# Design review: a minibinder against a Nocardioides DUF1579 protein

A leucine on a short loop stands out in a site otherwise built mostly from strands, with arginines and acidic residues scattered across them. The site belongs to the target, a DUF1579 domain-containing protein from Nocardioides, and the binder is a helical, 63-residue minibinder. Every structure and outcome here is computed, with nothing measured in a lab.

Target sequence: MVDLTALPPGLYRGTVSGEESGDCQCRIEVRRLTEHALSLDYEAVGLDGLQHVEHTIVTSSALHVTAGEFPDVVTFRMSATGQYVADGAPFPMEIHAGWDGGSLTWAWHWAVPGEDLREKSRATTRPVR

Starting binder: VREKVKKLLKKIAPDPEKRKKLLMKIFKDMVDNVPPELDIMDPVVNLKYIQENEEKYRKLAAQ

At the start, binder helix 1 lies against that leucine, target L47. Helix 2 crosses the strands, and the following loop runs past target R13, Q25 and R27. Each variant is made from the baseline, the best design so far, and compared with it. Mutations always refer to the binder.

## Helix 2 and the following loop

The computed binding call for M30→L is no change. Both side chains only graze target R13 and Q25 from helix 2, and binder I40 loses its packing against Q25 without evident cost. The baseline keeps M30.

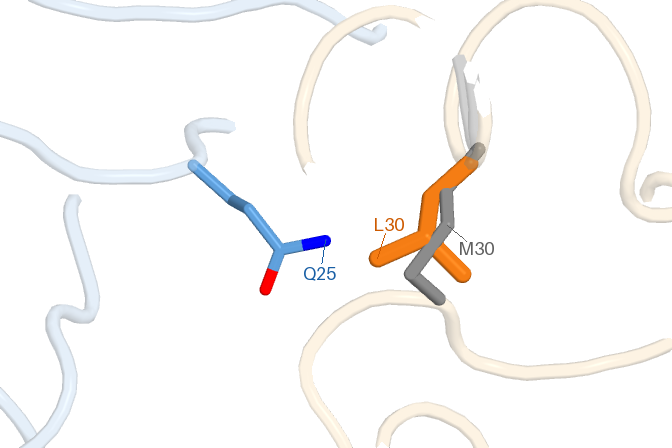
M30→L beside target Q25, with the old side chain in gray, the new in orange and the target in blue. Dashes in these pictures mark polar contacts in a single prediction; the description keeps to bonds found in a majority of the models.

In silico, M41→W should lower affinity. The loop methionine lies across target Q25, C26, R27, E43, A44 and V45, whereas tryptophan reaches only R27 and V45. Its rigid rings probably cannot settle into this patch, and the mutation is dropped.

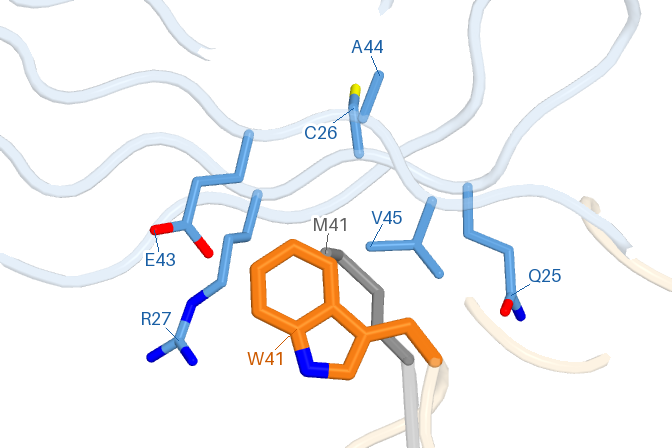
M41→W against target Q25 to R27 and E43 to V45.

When K6→I + M24→N is modeled, the complex is about as stable as before. On helix 1, I6 still touches target L47 but gives up the salt bridge to D48. On helix 2, N24 trades packing against target T15 for a hydrogen bond to D23. Binder R2, V5 and F27 also meet target L47 as binder L9 leaves it, so gains and losses may cancel. Neither mutation is kept.

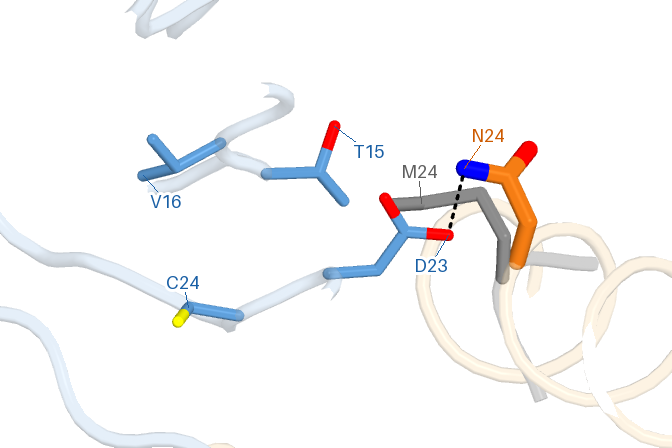
M24→N near target T15 and D23.

According to the prediction, F27→Y makes the binder better at holding the target. This helix 2 ring stays against target C24 and Q25 and now reaches D23. The added hydroxyl plausibly suits these polar surroundings while preserving the flat packing face. Y27 enters the baseline.

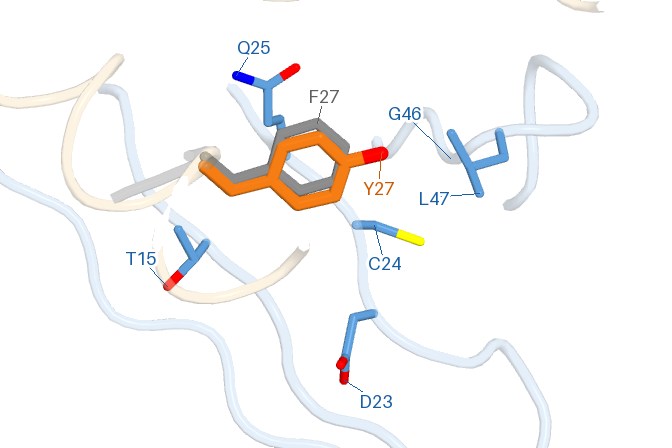
F27→Y beside target D23, C24 and Q25.

Here N33→K + P36→L + M41→L is examined, and predicted binding is enhanced. Position 33 on helix 2 makes no lasting contact with either side chain. In the loop, L36 adds target R129 to proline's contact with V128, while L41 covers the same residues as the baseline's methionine. Backbone hydrogen bonds to target R13 form at binder P35 and L38 and break at V31, and binder I40 and N46 lose hydrogen bonds to target Q25. No mutation can be credited alone, and all three carry forward.

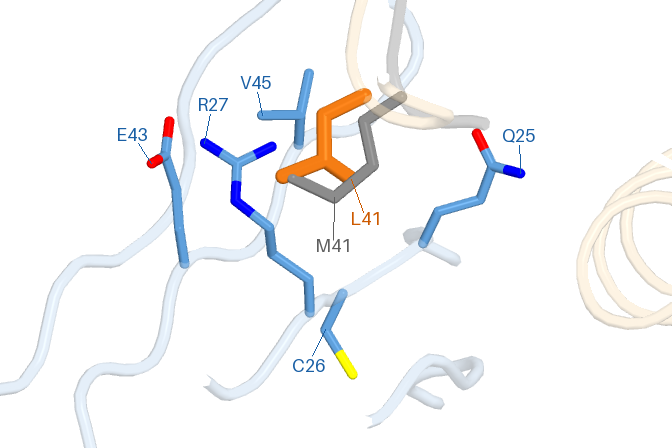
M41→L against target Q25, C26, R27, E43 and V45.

The predicted grip of the Y27→I variant loosens sharply. Tyrosine lies along target D23, C24 and Q25, but with isoleucine the binder cannot be placed reliably. A short, branched side chain presumably cannot replace the ring's broad face. Y27 stays.

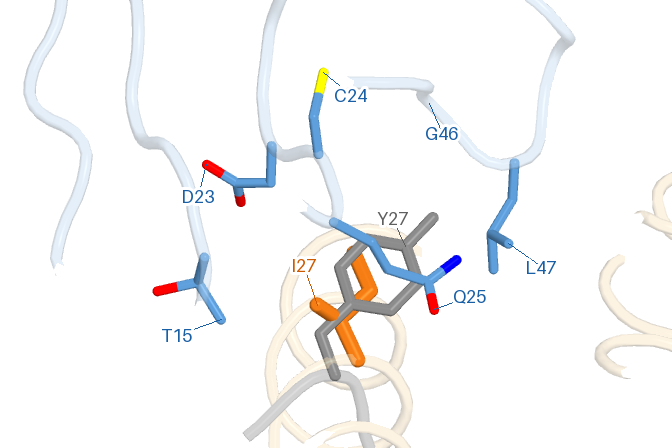
Y27→I with target D23, C24 and Q25.

## The patch around target V45

For R2→Y + K4→E + L41→M, the computed binding call is a loss. On helix 1, Y2 gains packing against target L47 but lacks arginine's hydrogen bond to the G46 backbone, while position 4 has no steady contact before or after. M41 keeps leucine's contacts and adds target A44. The contacts do not single out a cause, and the baseline stands.

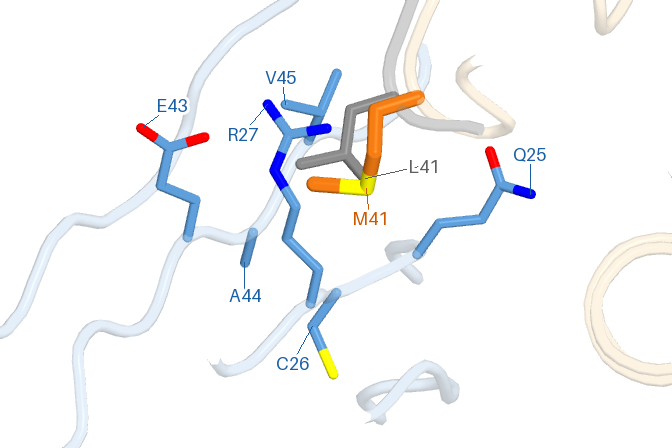
L41→M among target Q25, R27, A44 and V45.

In silico, L41→N should reduce affinity. Asparagine hydrogen-bonds to the side chain and backbone of target E43, but retains leucine's packing only at V45. Binder D39 also comes close to the like-charged target E43. The new bonds apparently do not repay the lost nonpolar cover, so L41 remains.

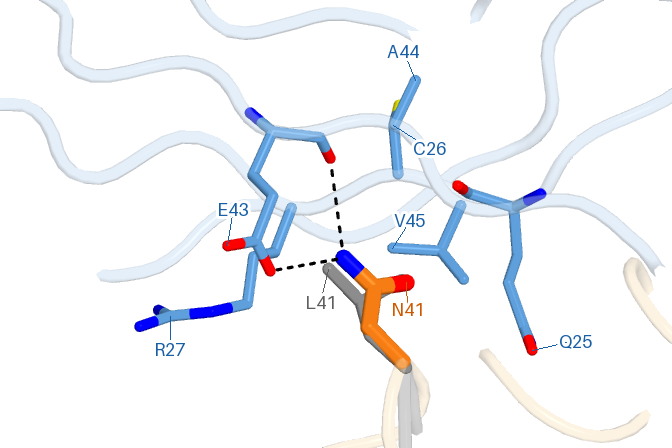
L41→N near target R27, E43 and V45.

## Across target R13 and Q25

Modeling R2→Y + M30→Q + V31→E gives a destabilized complex. Y2 exchanges the hydrogen bond to target G46 for packing against V45 and L47, and Q30 hydrogen-bonds to target Q25. E31 keeps valine's packing against target R13 and G14 and adds a backbone hydrogen bond to R13, but no salt bridge. Binder K20 and Y27 both lose hold of target D23, which may contribute. The set is discarded.

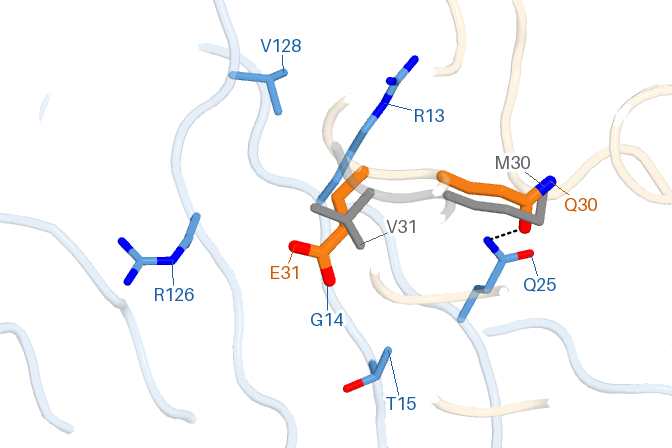
V31→E + M30→Q near target R13, G14 and Q25.

The prediction is that K20→Q + M30→R makes the binder far worse at holding the target. No dependable arrangement emerges, so the new contacts are unknown. Glutamine removes a helix 2 salt bridge to target D23, and arginine would bring positive charge near target R13. Either could matter, and neither is kept.

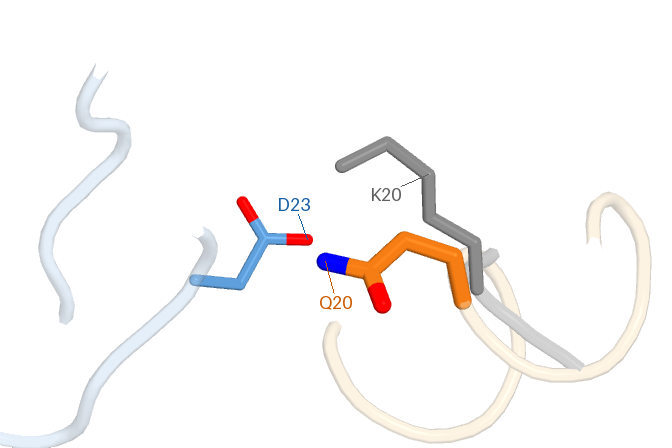
K20→Q beside target D23, with the variant laid onto the earlier design's pose.

With M30→Y alone, predicted binding is greatly diminished. Tyrosine rests against target Q25, which methionine only brushes, and binder I40 loses its packing there. That also happens harmlessly with M30→L, so the ring's bulk is a likelier cause, although the contacts do not explain so large a drop. M30 stays.

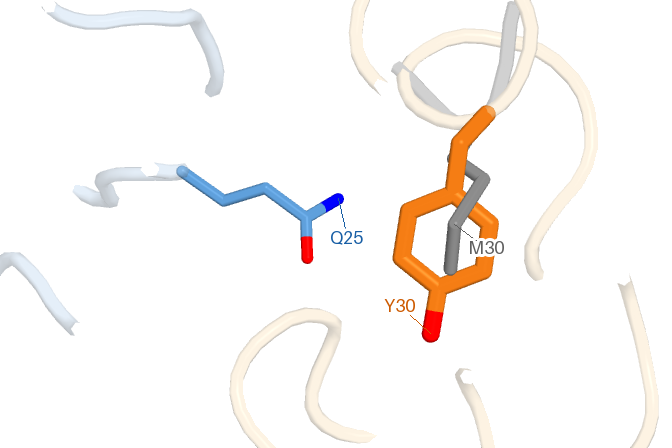
M30→Y next to target Q25.

The modeled grip of the L36→P + I40→P + L41→M variant neither tightens nor loosens appreciably. P36 leaves target R129 and only skims V128 and R13. P40 still meets target R13 and swaps packing at Q25 for a backbone hydrogen bond, while M41 trades target E43 for A44. Binder V34 and P35 lose their backbone bonds to target R13. The loop seems to tolerate this rearrangement, but the baseline is unchanged.

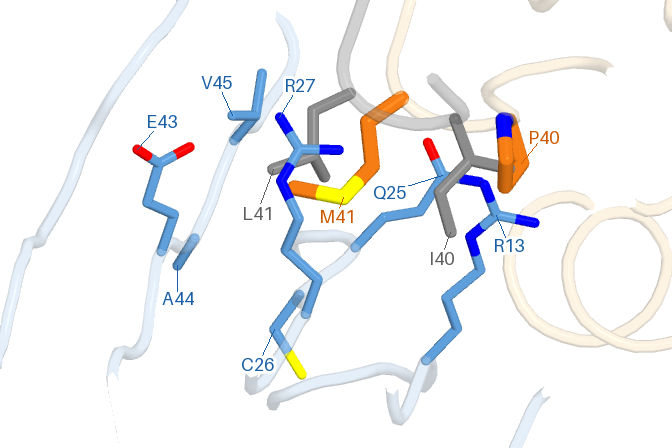
L41→M + I40→P near target R13, Q25, R27 and V45.

The computed call for K20→Q + V31→A is no change in binding. Q20 replaces the salt bridge to target D23 with a hydrogen bond. A31 still touches target R13 and G14 and adds a backbone bond to R13. Other new hydrogen bonds may offset binder Y27 leaving target D23 and binder D32 losing its salt bridge to target R126. Neither mutation is kept, but the tolerance of Q20 casts suspicion on M30→R in the earlier pair.

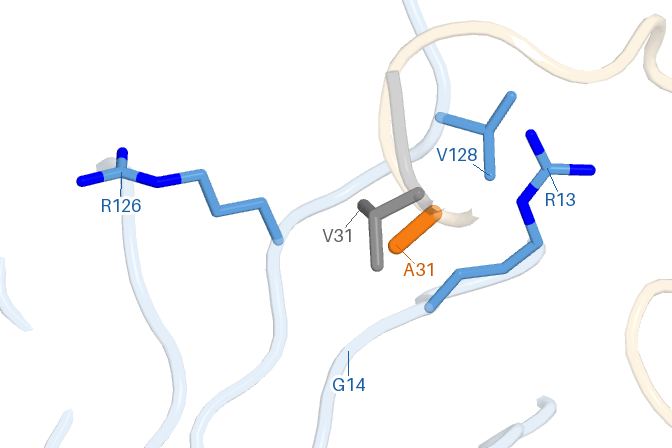
V31→A beside target R13, G14, R126 and V128.

## The helices, from target L47 to R126

In silico, R2→F + Y27→M + D39→E should lower affinity substantially. F2 adds packing against target V45 and L47 but loses the G46 hydrogen bond. M27 touches the same residues as tyrosine, and E39 preserves the loop's salt bridge to target R27. Elsewhere, the salt bridges of binder K6 and K20 disappear. Losing the ring at 27 is a plausible cause, given Y27→I, but it is not isolated here. The baseline stands.

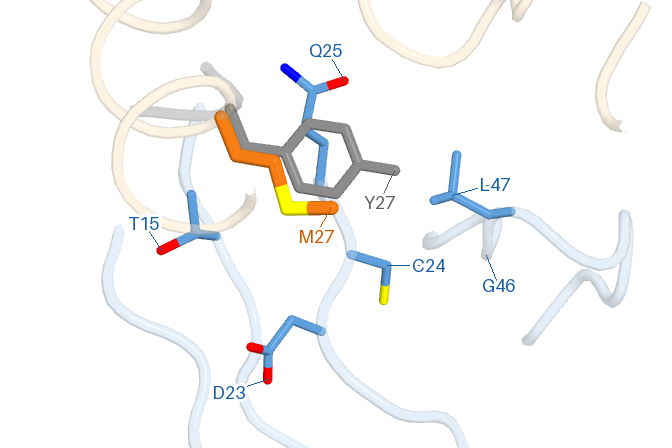
Y27→M against target D23, C24 and Q25.

When V31→I + N46→L is modeled, the complex is stabilized. I31 keeps target R13 and G14, reaches R126 and makes a backbone hydrogen bond to R13. On helix 3, L46 lightly touches target L47 as well as Q25. Binder V5 and V34 gain packing, while R2 loses its bond to target G46, suggesting that bond is dispensable. Isoleucine's extra carbon may fit against the arginine stems, but either mutation could be responsible. Both join the baseline.

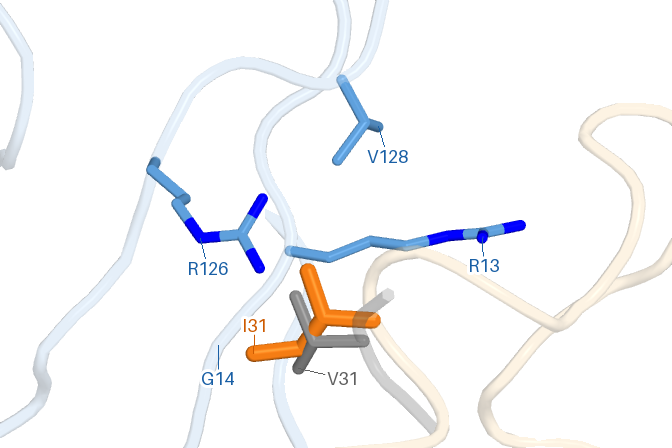
V31→I among target R13, G14, R126 and V128.

According to the prediction, R2→F + Y27→T + D32→Y leaves the binder much worse at holding the target. In the baseline, R2 lies against target L47 and G49, Y27 covers target D23 to Q25, and D32 pairs with target R126. The variant has no trustworthy placement. Removing both the ring at 27 and a salt bridge may be too much, and the set is dropped.

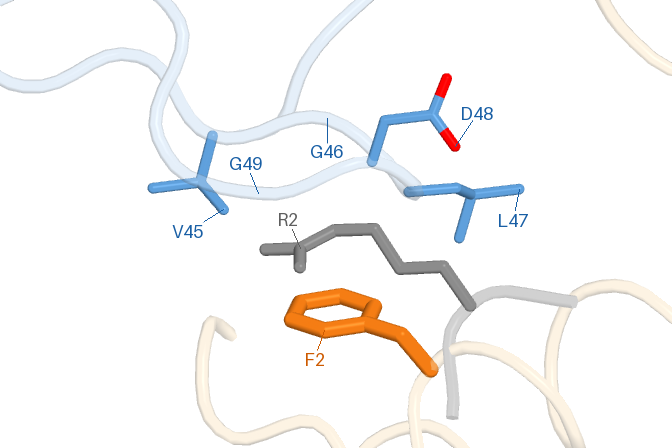
R2→F beside target V45 to D48 and G49.

## The whole interface

The best design carries F27→Y + V31→I + N33→K + P36→L + M41→L + N46→L. Its interface is modeled with confidence, and it is predicted to bind far better than the start.

Final binder: VREKVKKLLKKIAPDPEKRKKLLMKIYKDMIDKVPLELDILDPVVLLKYIQENEEKYRKLAAQ

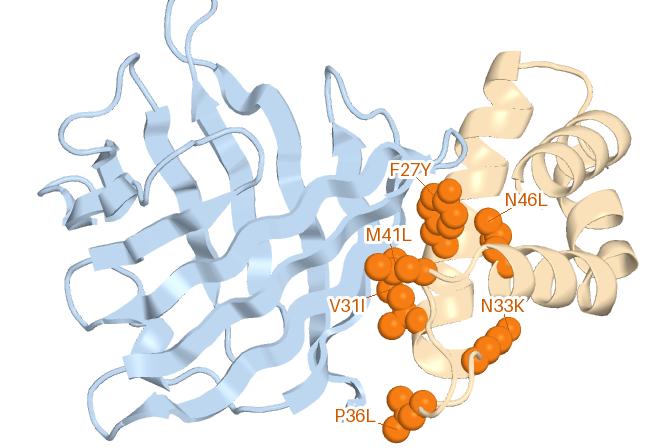
The final complex, with the target pale blue, the binder pale orange and side chains that differ from the start as orange spheres.

The predictions favor an aromatic ring at binder position 27, preferably tyrosine, over target D23, C24 and Q25. At 41 they favor leucine or methionine, spanning the strands between target Q25 and V45. Position 30 accepts methionine or leucine. Isoleucine at 31 and leucines at 36 and 46 belong to improved designs, though only in combinations.

Around these positions, the best model has the binder's loop backbone hydrogen-bonded to target R13 and its helix 1 against target L47. Binder K6, K20, D32 and D39 pair with target D48, D23, R126 and R27 respectively, although the first three bridges are each lost in some variant without net cost.

The predictions argue against isoleucine at 27, tryptophan or asparagine at 41, and tyrosine at 30. Less directly, they disfavor other nonaromatic residues at 27, arginine at 30 and aromatics at 2, all seen only in combinations that fare worse.